# Mutating a nanobody against a Bacillales JAB domain-containing protein

The starting design is a 120-residue nanobody (VHH) modeled against a JAB domain-containing protein from Bacillales. All structures and binding effects here are computed, and none has been checked experimentally.

Target: MVQEVEARYVIRCPEDAAKTAARFIGDDDREVFFVMCLNTKNEVVAVHRCHVGALNMSVVHPREVFKVAILNNAASIIVAHQYPSGNVTPSREDVEITQRLAETGKIIGIEVLDHVIINYKAEYTSLRERGVFLE

Starting nanobody: QVQLVESGGGLVQPGGSLRLSCAASGFTLSKYWTSWVRQAPGEGFEWVSSITPGGFTRDGDSAKGRFTTSRDDAKNTLYLQMSNLQPEDTGVYYCATILGFDDDDIDISWGQGTQVTVSS

Predicted starting complex, target first:
């Protein structure tokens, strides 16, 4: 589901990304994958909840992420993932999807700025800070 | 059959200019998102610029202020006007069009590339 954003959320750092994603997750207790679409000023202009199939991250596909990004004319995206446990430790699948999205973004020209694993307290792990993105 | 063909590359001295062309056949270029992408020897792809169906362009950091992307819809051709070229701009330049989204991936059509070499 794509949600247009009325308030201006500016993302300057991973903490901003985590706090913003947490606001859109709210009290949702399911495993959720979010795409935040940003304009050239790093303002969030759209948020999309991907359904992460009942079983694993292998059903989050680059096509769904970038289809949303293209339709919203995103300059860049940040992806966010919540686990119901509140644990912010990235899985192997989180690393793999992050790398695939980053490479695809380099071709399309919609940069993936980060992938943050978050919880409702806005605690987070940034996969960019963990060195998952190749420069 | 869908095809993209780049041309206009060559050898140029630092500070020089080139205009690259990307001619599309088998589809209407202006209906799709298209990017210019480059690859230096032994390196990964670097995004140079993109153009939307509506004609809006966005430039990567390396292109800002020096390269201009445009599209001639009547000729079904995309252009990259490069100025003030430097040795670090050396590489193979590709156009890549996002044709759609299939079951497992993004359907991207690539050209064969055109070589740009900047050296004295």
């Amino acid at each position: 589901m794509v949600q247009e954003v009325e308030a201006r959320y500016v993302i300057r750092c991973p903490e901003d990304a985590a706090k913003t994603a947490a606001r859109f997750i709210g009290d949702d207790d399911r495993e959720v994958f979010f795409v935040m679409c940003l304009n050239t000023k790093n303002e969030v202009v759209a948020v999309h909840r991907c359904h992460v199939g009942a079983l694993n991250m292998s059903v989050v596909h680059p096509r769904e992420v970038f289809k949303v990004a293209i339709l919203n004319n995103a300059a860049s995206i940040i992806v966010a993932h919540q686990y119901p446990s509140g644990n912010v430790t990235p899985s192997r699948e989180d690393v793999e999807i992050t790398q695939r999205l980053a490479e695809t973004g380099k071709i399309i020209g919609i940069e993936v700025l980060d992938h943050v694993i978050i919880n409702y307290k806005a605690e987070y792990t940034s996969l960019r800070e963990r060195g998952v993105f190749l420069e | 059959q869908v095809q993209l063909v780049e041309s206009g590359g060559g050898l140029v001295q630092p500070g020089g200019s080139l205009r690259l062309s990307c001619a599309a056949s088998g589809f209407t270029l202006s209906k799709y998102w298209t990017s210019w992408v480059r690859q230096a020897p032994g390196e990964g792809f670097e995004w140079v610029s993109s153009i939307t169906p509506g004609g809006f362009t966005r430039d990567g950091d390396s292109a800002k202020g020096r390269f201009t992307t445009s599209r001639d819809d009547a000729k079904n051709t995309l252009y990259l006007q490069m100025s003030n070229l430097q040795p670090e701009d050396t590489g193979v330049y590709y156009c890549a069009t996002i044709l759609g989204f299939d079951d497992d991936d993004i359907d991207i059509s690539w050209g064969q590339g055109t070589q740009v070499t900047v050296s004295s």

Numbering is sequential along each chain, with no antibody scheme applied.

The nanobody sits on two target helices, one carrying P62, R63, F66, K67 and I70, the other ending in I107 and I108 before a loop at G109 and I110. Binder W33, S35, S50 and R58 hydrogen-bond to exposed backbone around that helix end, while its framework V37, W47 and W110 pack nearby. CDR3 covers the first helix with I98, F101 and I106, and the backbone of its D102 and D103 bonds to target R63.

Each step mutates the nanobody and is compared with the baseline, the best design so far.

## Step 1: I98L/F101E

This variant is a poorer predicted binder, with no reliable pose. Binder I98 originally packs on target I70 and I108, and F101 on target R63, K67 and I70. Glutamate might complement those basic residues, but it probably replaces the ring's nonpolar surface badly.

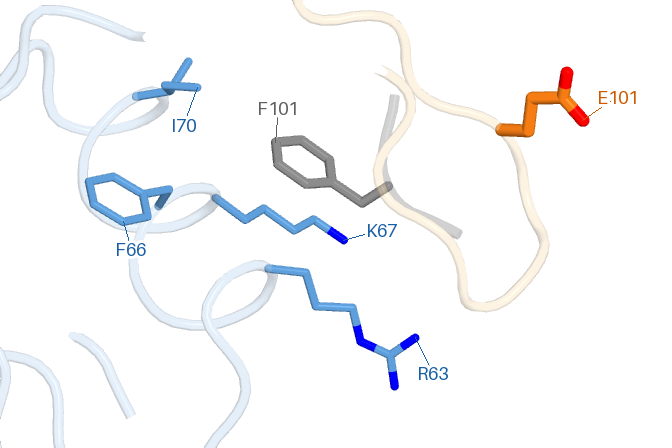
F101E, overlaid on the earlier pose, beside target R63, F66, K67 and I70, with the old side chain gray, the new one orange and target residues blue. In every panel, a dashed line is a polar contact in that particular model; a bond that most other predictions lack is treated as absent in the text.

## Step 2: S50D/D105G

The pair gives a much poorer predicted binder that cannot be placed confidently. Binder S50 hydrogen-bonds to the backbone of target I108, whereas D105 only grazes target R63. Aspartate may be unwelcome beside the carbonyls of a helix end, and glycine may loosen CDR3.

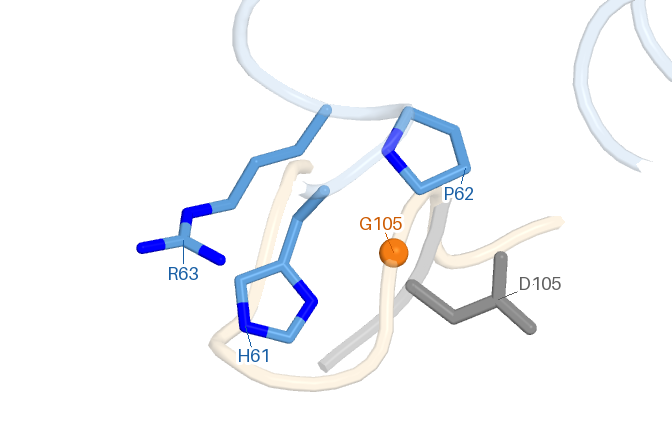
D105G with target H61, P62 and R63.

## Step 3: S50G/F101M

Again the result is a much poorer predicted binder without a dependable pose. The binder gives up both the hydroxyl that bonds to target I108 and the ring lying on target R63, K67 and I70. Either loss could be responsible.

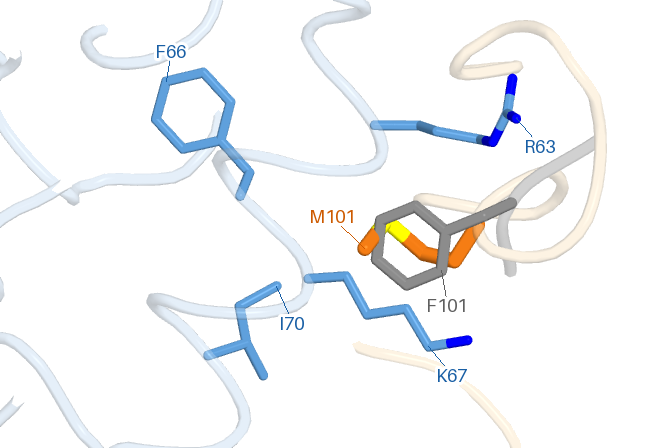
F101M with target R63, F66, K67 and I70.

## Step 4: R58K/A96L

These mutations make a poorer predicted binder, and its placement is uncertain. Binder R58 packs on target A75 and bonds to the backbone of A75 and G109, a span lysine may struggle to bridge. Binder A96 has no consistent target contact, so leucine could be acting indirectly.

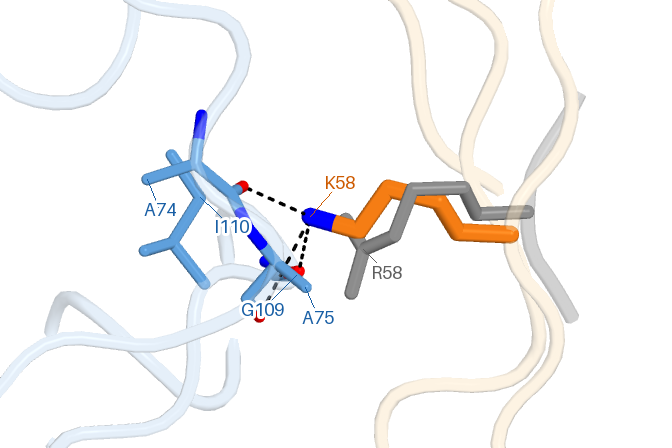
R58K with target A74, A75, G109 and I110.

## Step 5: W33Y/S35I

This design is a much better predicted binder and becomes the baseline. Binder Y33 keeps the tryptophan's packing on target I70, I108 and I110 and its bond to the I108 backbone. Binder I35 trades serine's bonds to the target I107 and I108 backbone for packing on I108, which binder W47 now joins.

Binder V37 leaves target I107, and S50 loses its hydrogen bond. A snugger hydrophobic enclosure of target I108 plausibly outweighs these losses.

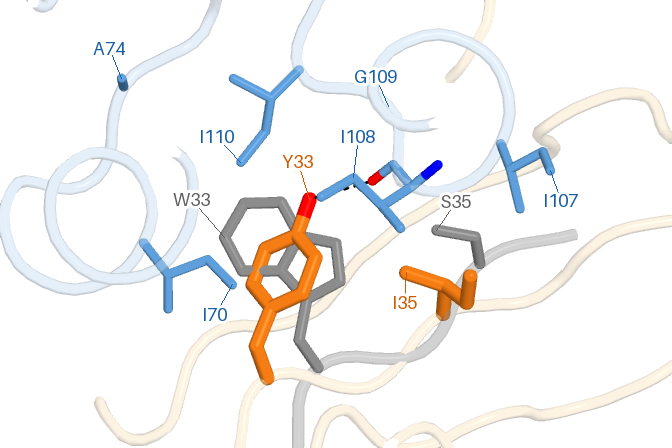
W33Y/S35I with target I70, I107, I108, G109 and I110.

## Step 6: I35S/D104A

Restoring serine alongside D104A yields a poorer predicted binder. Binder S35 merely brushes target I107 and I108, and Y33 slips off target I110. Binder S50 regains its bond and I98 packs on target I108, apparently without compensating. Binder position 104 is peripheral before and after, so lost packing at 35 is the likelier cause.

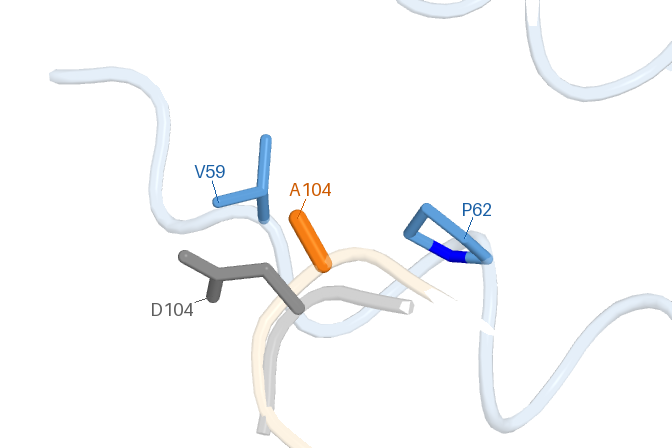
D104A with target V59 and P62, the old binder overlaid on the new pose.

## Step 7: Y33W/F101Y

With these aromatic swaps the nanobody is a poorer predicted binder. Binder W33 packs on target I70, N73 and I110 but lacks tyrosine's packing and hydrogen bond at I108. Binder Y101 keeps target R63 and K67 but loses F66, while binder I106 picks up target I108. The larger ring at 33 may fit badly beside I35, though either swap could contribute.

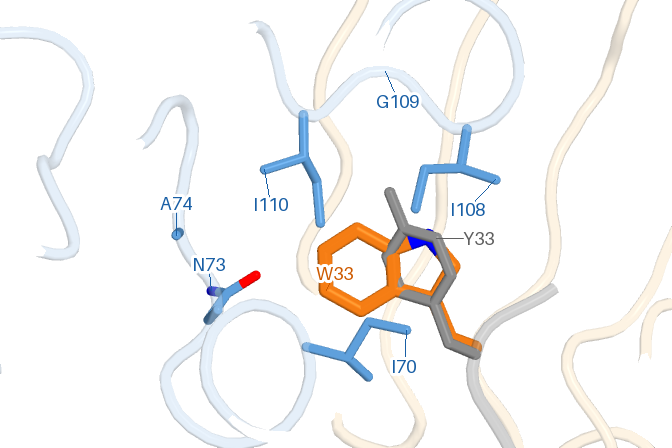
Y33W with target I70, N73, I108 and I110.

## Step 8: I35V/D104G

This variant is about as good a predicted binder as the baseline, which stays. Binder V35 still packs on target I108, joined by I98, although Y33 loses target I110. Binder G104, like the aspartate, hardly meets the target. Together with step 6, this suggests that position 35 wants a modest branched hydrophobe.

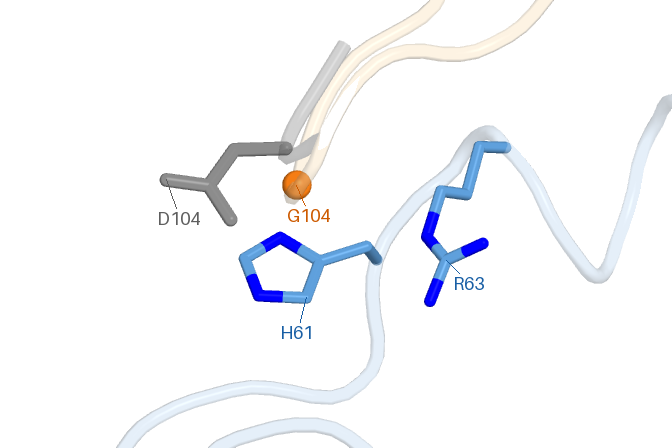
D104G with target H61 and R63.

## Step 9: G100W/D104H

A better predicted binder results, and both mutations carry forward. Binder G100 has no steady contact, but W100 packs on target R63, K67 and I70, where a broad ring can cover the long hydrocarbon stems of the basic residues. Binder H104 turns a glancing contact into packing on target H61.

Elsewhere, binder W47 bonds to the target I108 backbone, I98 packs on that residue and F56 meets target N73, while F101 gives up target K67. Both new rings plausibly help.

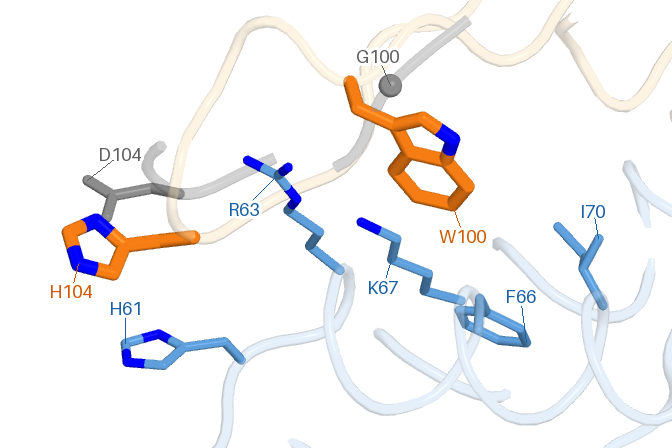
G100W/D104H with target H61, R63, F66, K67 and I70.

## Step 10: R58K/W100Y

Despite conserving charge and aromaticity, this is a much poorer predicted binder. Binder K58 keeps the bond to target G109 but loses A75, and Y100 covers target K67 and I70 but misses R63. The binder's D103 backbone gains a bond to R63, yet W47 loses its bond and F56 and D105 lose their packing. Both replacements may be too small.

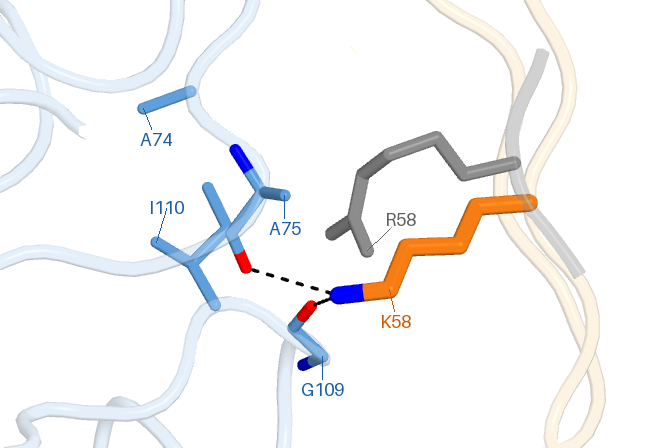
R58K with target A74, A75, G109 and I110.

## Step 11: F56L/R58S

Here too the outcome is a much poorer predicted binder. Binder L56 still packs on target N73, but S58 has no steady contact where arginine reaches target A75 and G109. That points toward the shortened side chain at 58.

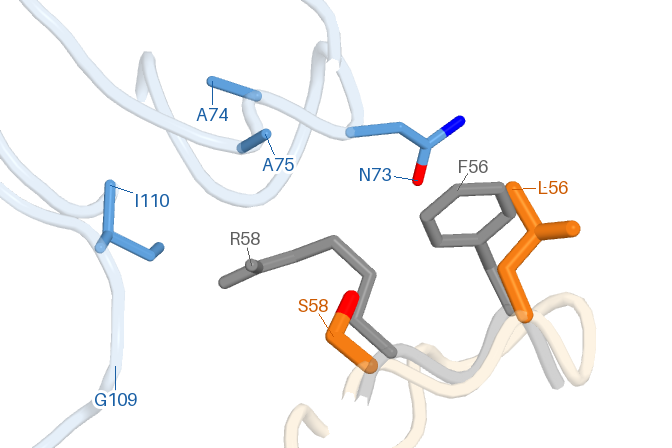
F56L/R58S with target N73, A74, A75 and G109.

## Step 12: I35W/T52K

The bulkier side chains produce a much poorer predicted binder with no trustworthy pose. Binder I35 already rests against target I107 and I108, so tryptophan probably crowds the site. Binder T52 only skims target I70 and N73, and lysine's effect there is unclear.

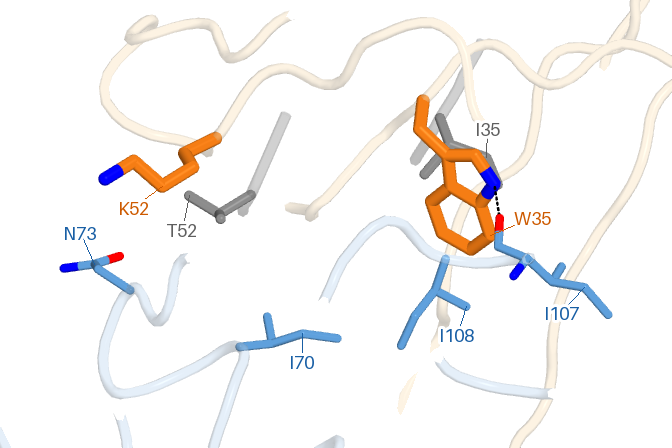
I35W/T52K with target I70, N73, I107 and I108.

## Step 13: D103E/I106V

This combination is a better predicted binder and replaces the baseline. Binder D103 forms a salt bridge with target R63, which E103 only grazes. Binder I106 packs on target R63 and T104, whereas V106 packs on target P62, F66 and T104 and bonds through its backbone to target R100.

Binder W100 also gains target F66, and the binder's own I108 packs on target I107 and I108. The smaller valine may let CDR3 settle between the helices, more than repaying the salt bridge, though neither mutation is tried alone.

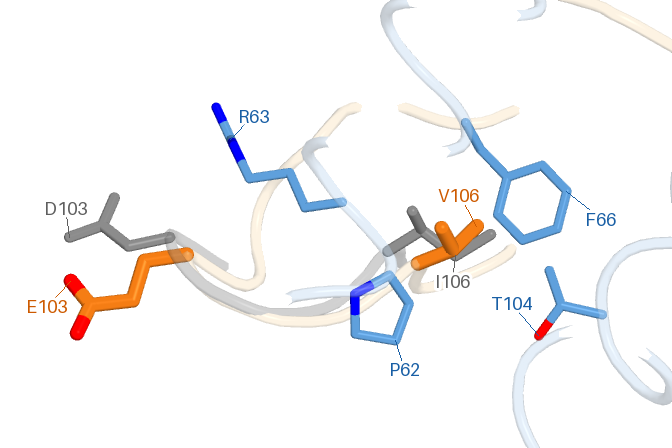
D103E/I106V with target P62, R63, F66 and T104.

## Step 14: R58Y/H104I

The nanobody becomes a much poorer predicted binder. Binder Y58 abandons target A75 and G109 for T40 and the N73 backbone. Binder I104 still packs on target H61 but loses the backbone-to-backbone bond with R63. Binder S50 recovers its bond, while W47 loses its own and binder I108 leaves target I107. The new contacts seem to be weak substitutes.

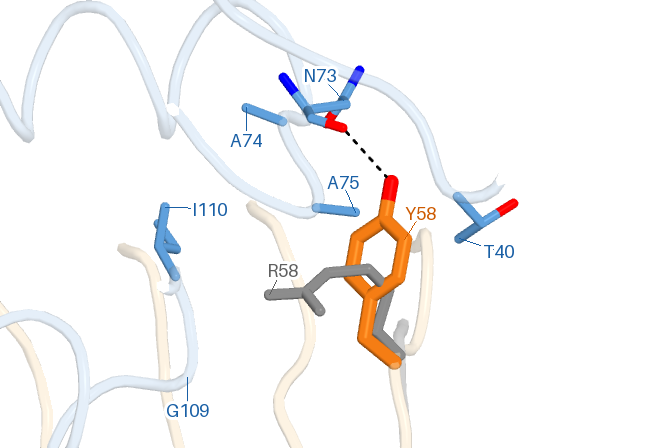
R58Y with target T40, N73, A75 and G109.

## Step 15: S50W/D105Q

This pair makes a much poorer predicted binder whose pose is unresolved. Binder S50 lies just within reach of target I108, where tryptophan may not fit. Binder D105 packs on target P62 and forms a salt bridge with target R100, which neutral glutamine cannot reproduce.

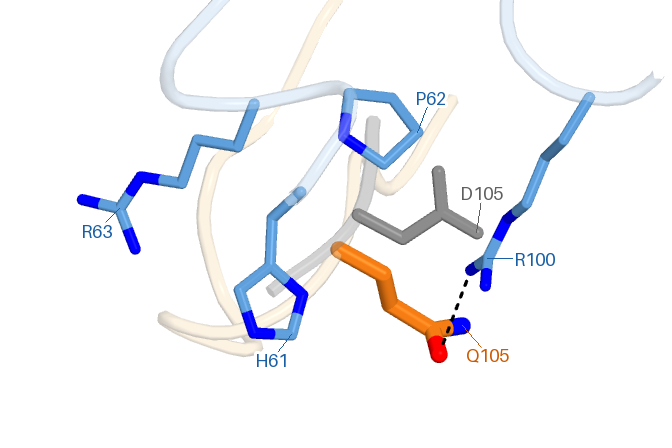
D105Q with target H61, P62, R63 and R100.

## Step 16: Y33F/D102Q

The variant is a poorer predicted binder. Binder F33 retains only target I70, losing I108, I110 and the hydrogen bond. Binder Q102 preserves the backbone bond to target R63, and R58 gains one to the target A75 backbone. The missing tyrosine hydroxyl is the likelier explanation.

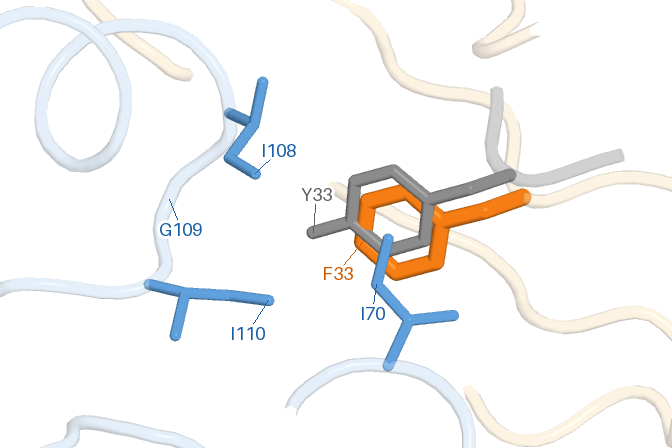
Y33F with target I70, I108, G109 and I110.

## The resulting design

The overall best comes from step 13 and carries W33Y/S35I/G100W/D103E/D104H/I106V. It is a much better predicted binder than the start, with a confidently modeled interface.

Final nanobody: QVQLVESGGGLVQPGGSLRLSCAASGFTLSKYYTIWVRQAPGEGFEWVSSITPGGFTRDGDSAKGRFTTSRDDAKNTLYLQMSNLQPEDTGVYYCATILWFDEHDVDISWGQGTQVTVSS

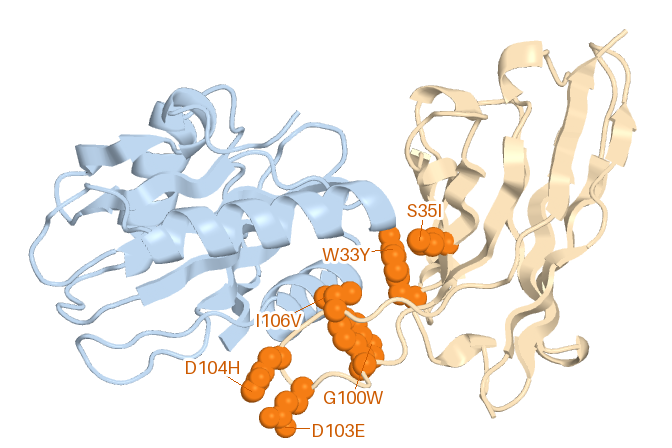
The final complex, with the target pale blue, the binder pale orange and side chains changed from the start as orange spheres.

## What this target wants

Mutations come in pairs throughout, so individual preferences are inferences.

Around target I107 to I110, the predictions favor hydrophobic packing combined with hydrogen bonds to exposed backbone. That means tyrosine at binder 33 and isoleucine or valine at 35, supported by W47, I98, I108 and W110. Binder R58 supplies the reach to target A75 and G109, and every variant replacing it fares worse.

Along target H61 to I70, they favor a broad ring at binder 100, histidine at 104 and backbone bonds to target R63. Between the helices, the compact binder V106 fits well, with acidic D105 facing target R100.

The models discourage phenylalanine at binder 33, serine or tryptophan at 35, and glycine, aspartate or tryptophan in place of S50. Individual polar contacts can be expendable, since the two successful steps that surrender them both gain nonpolar packing.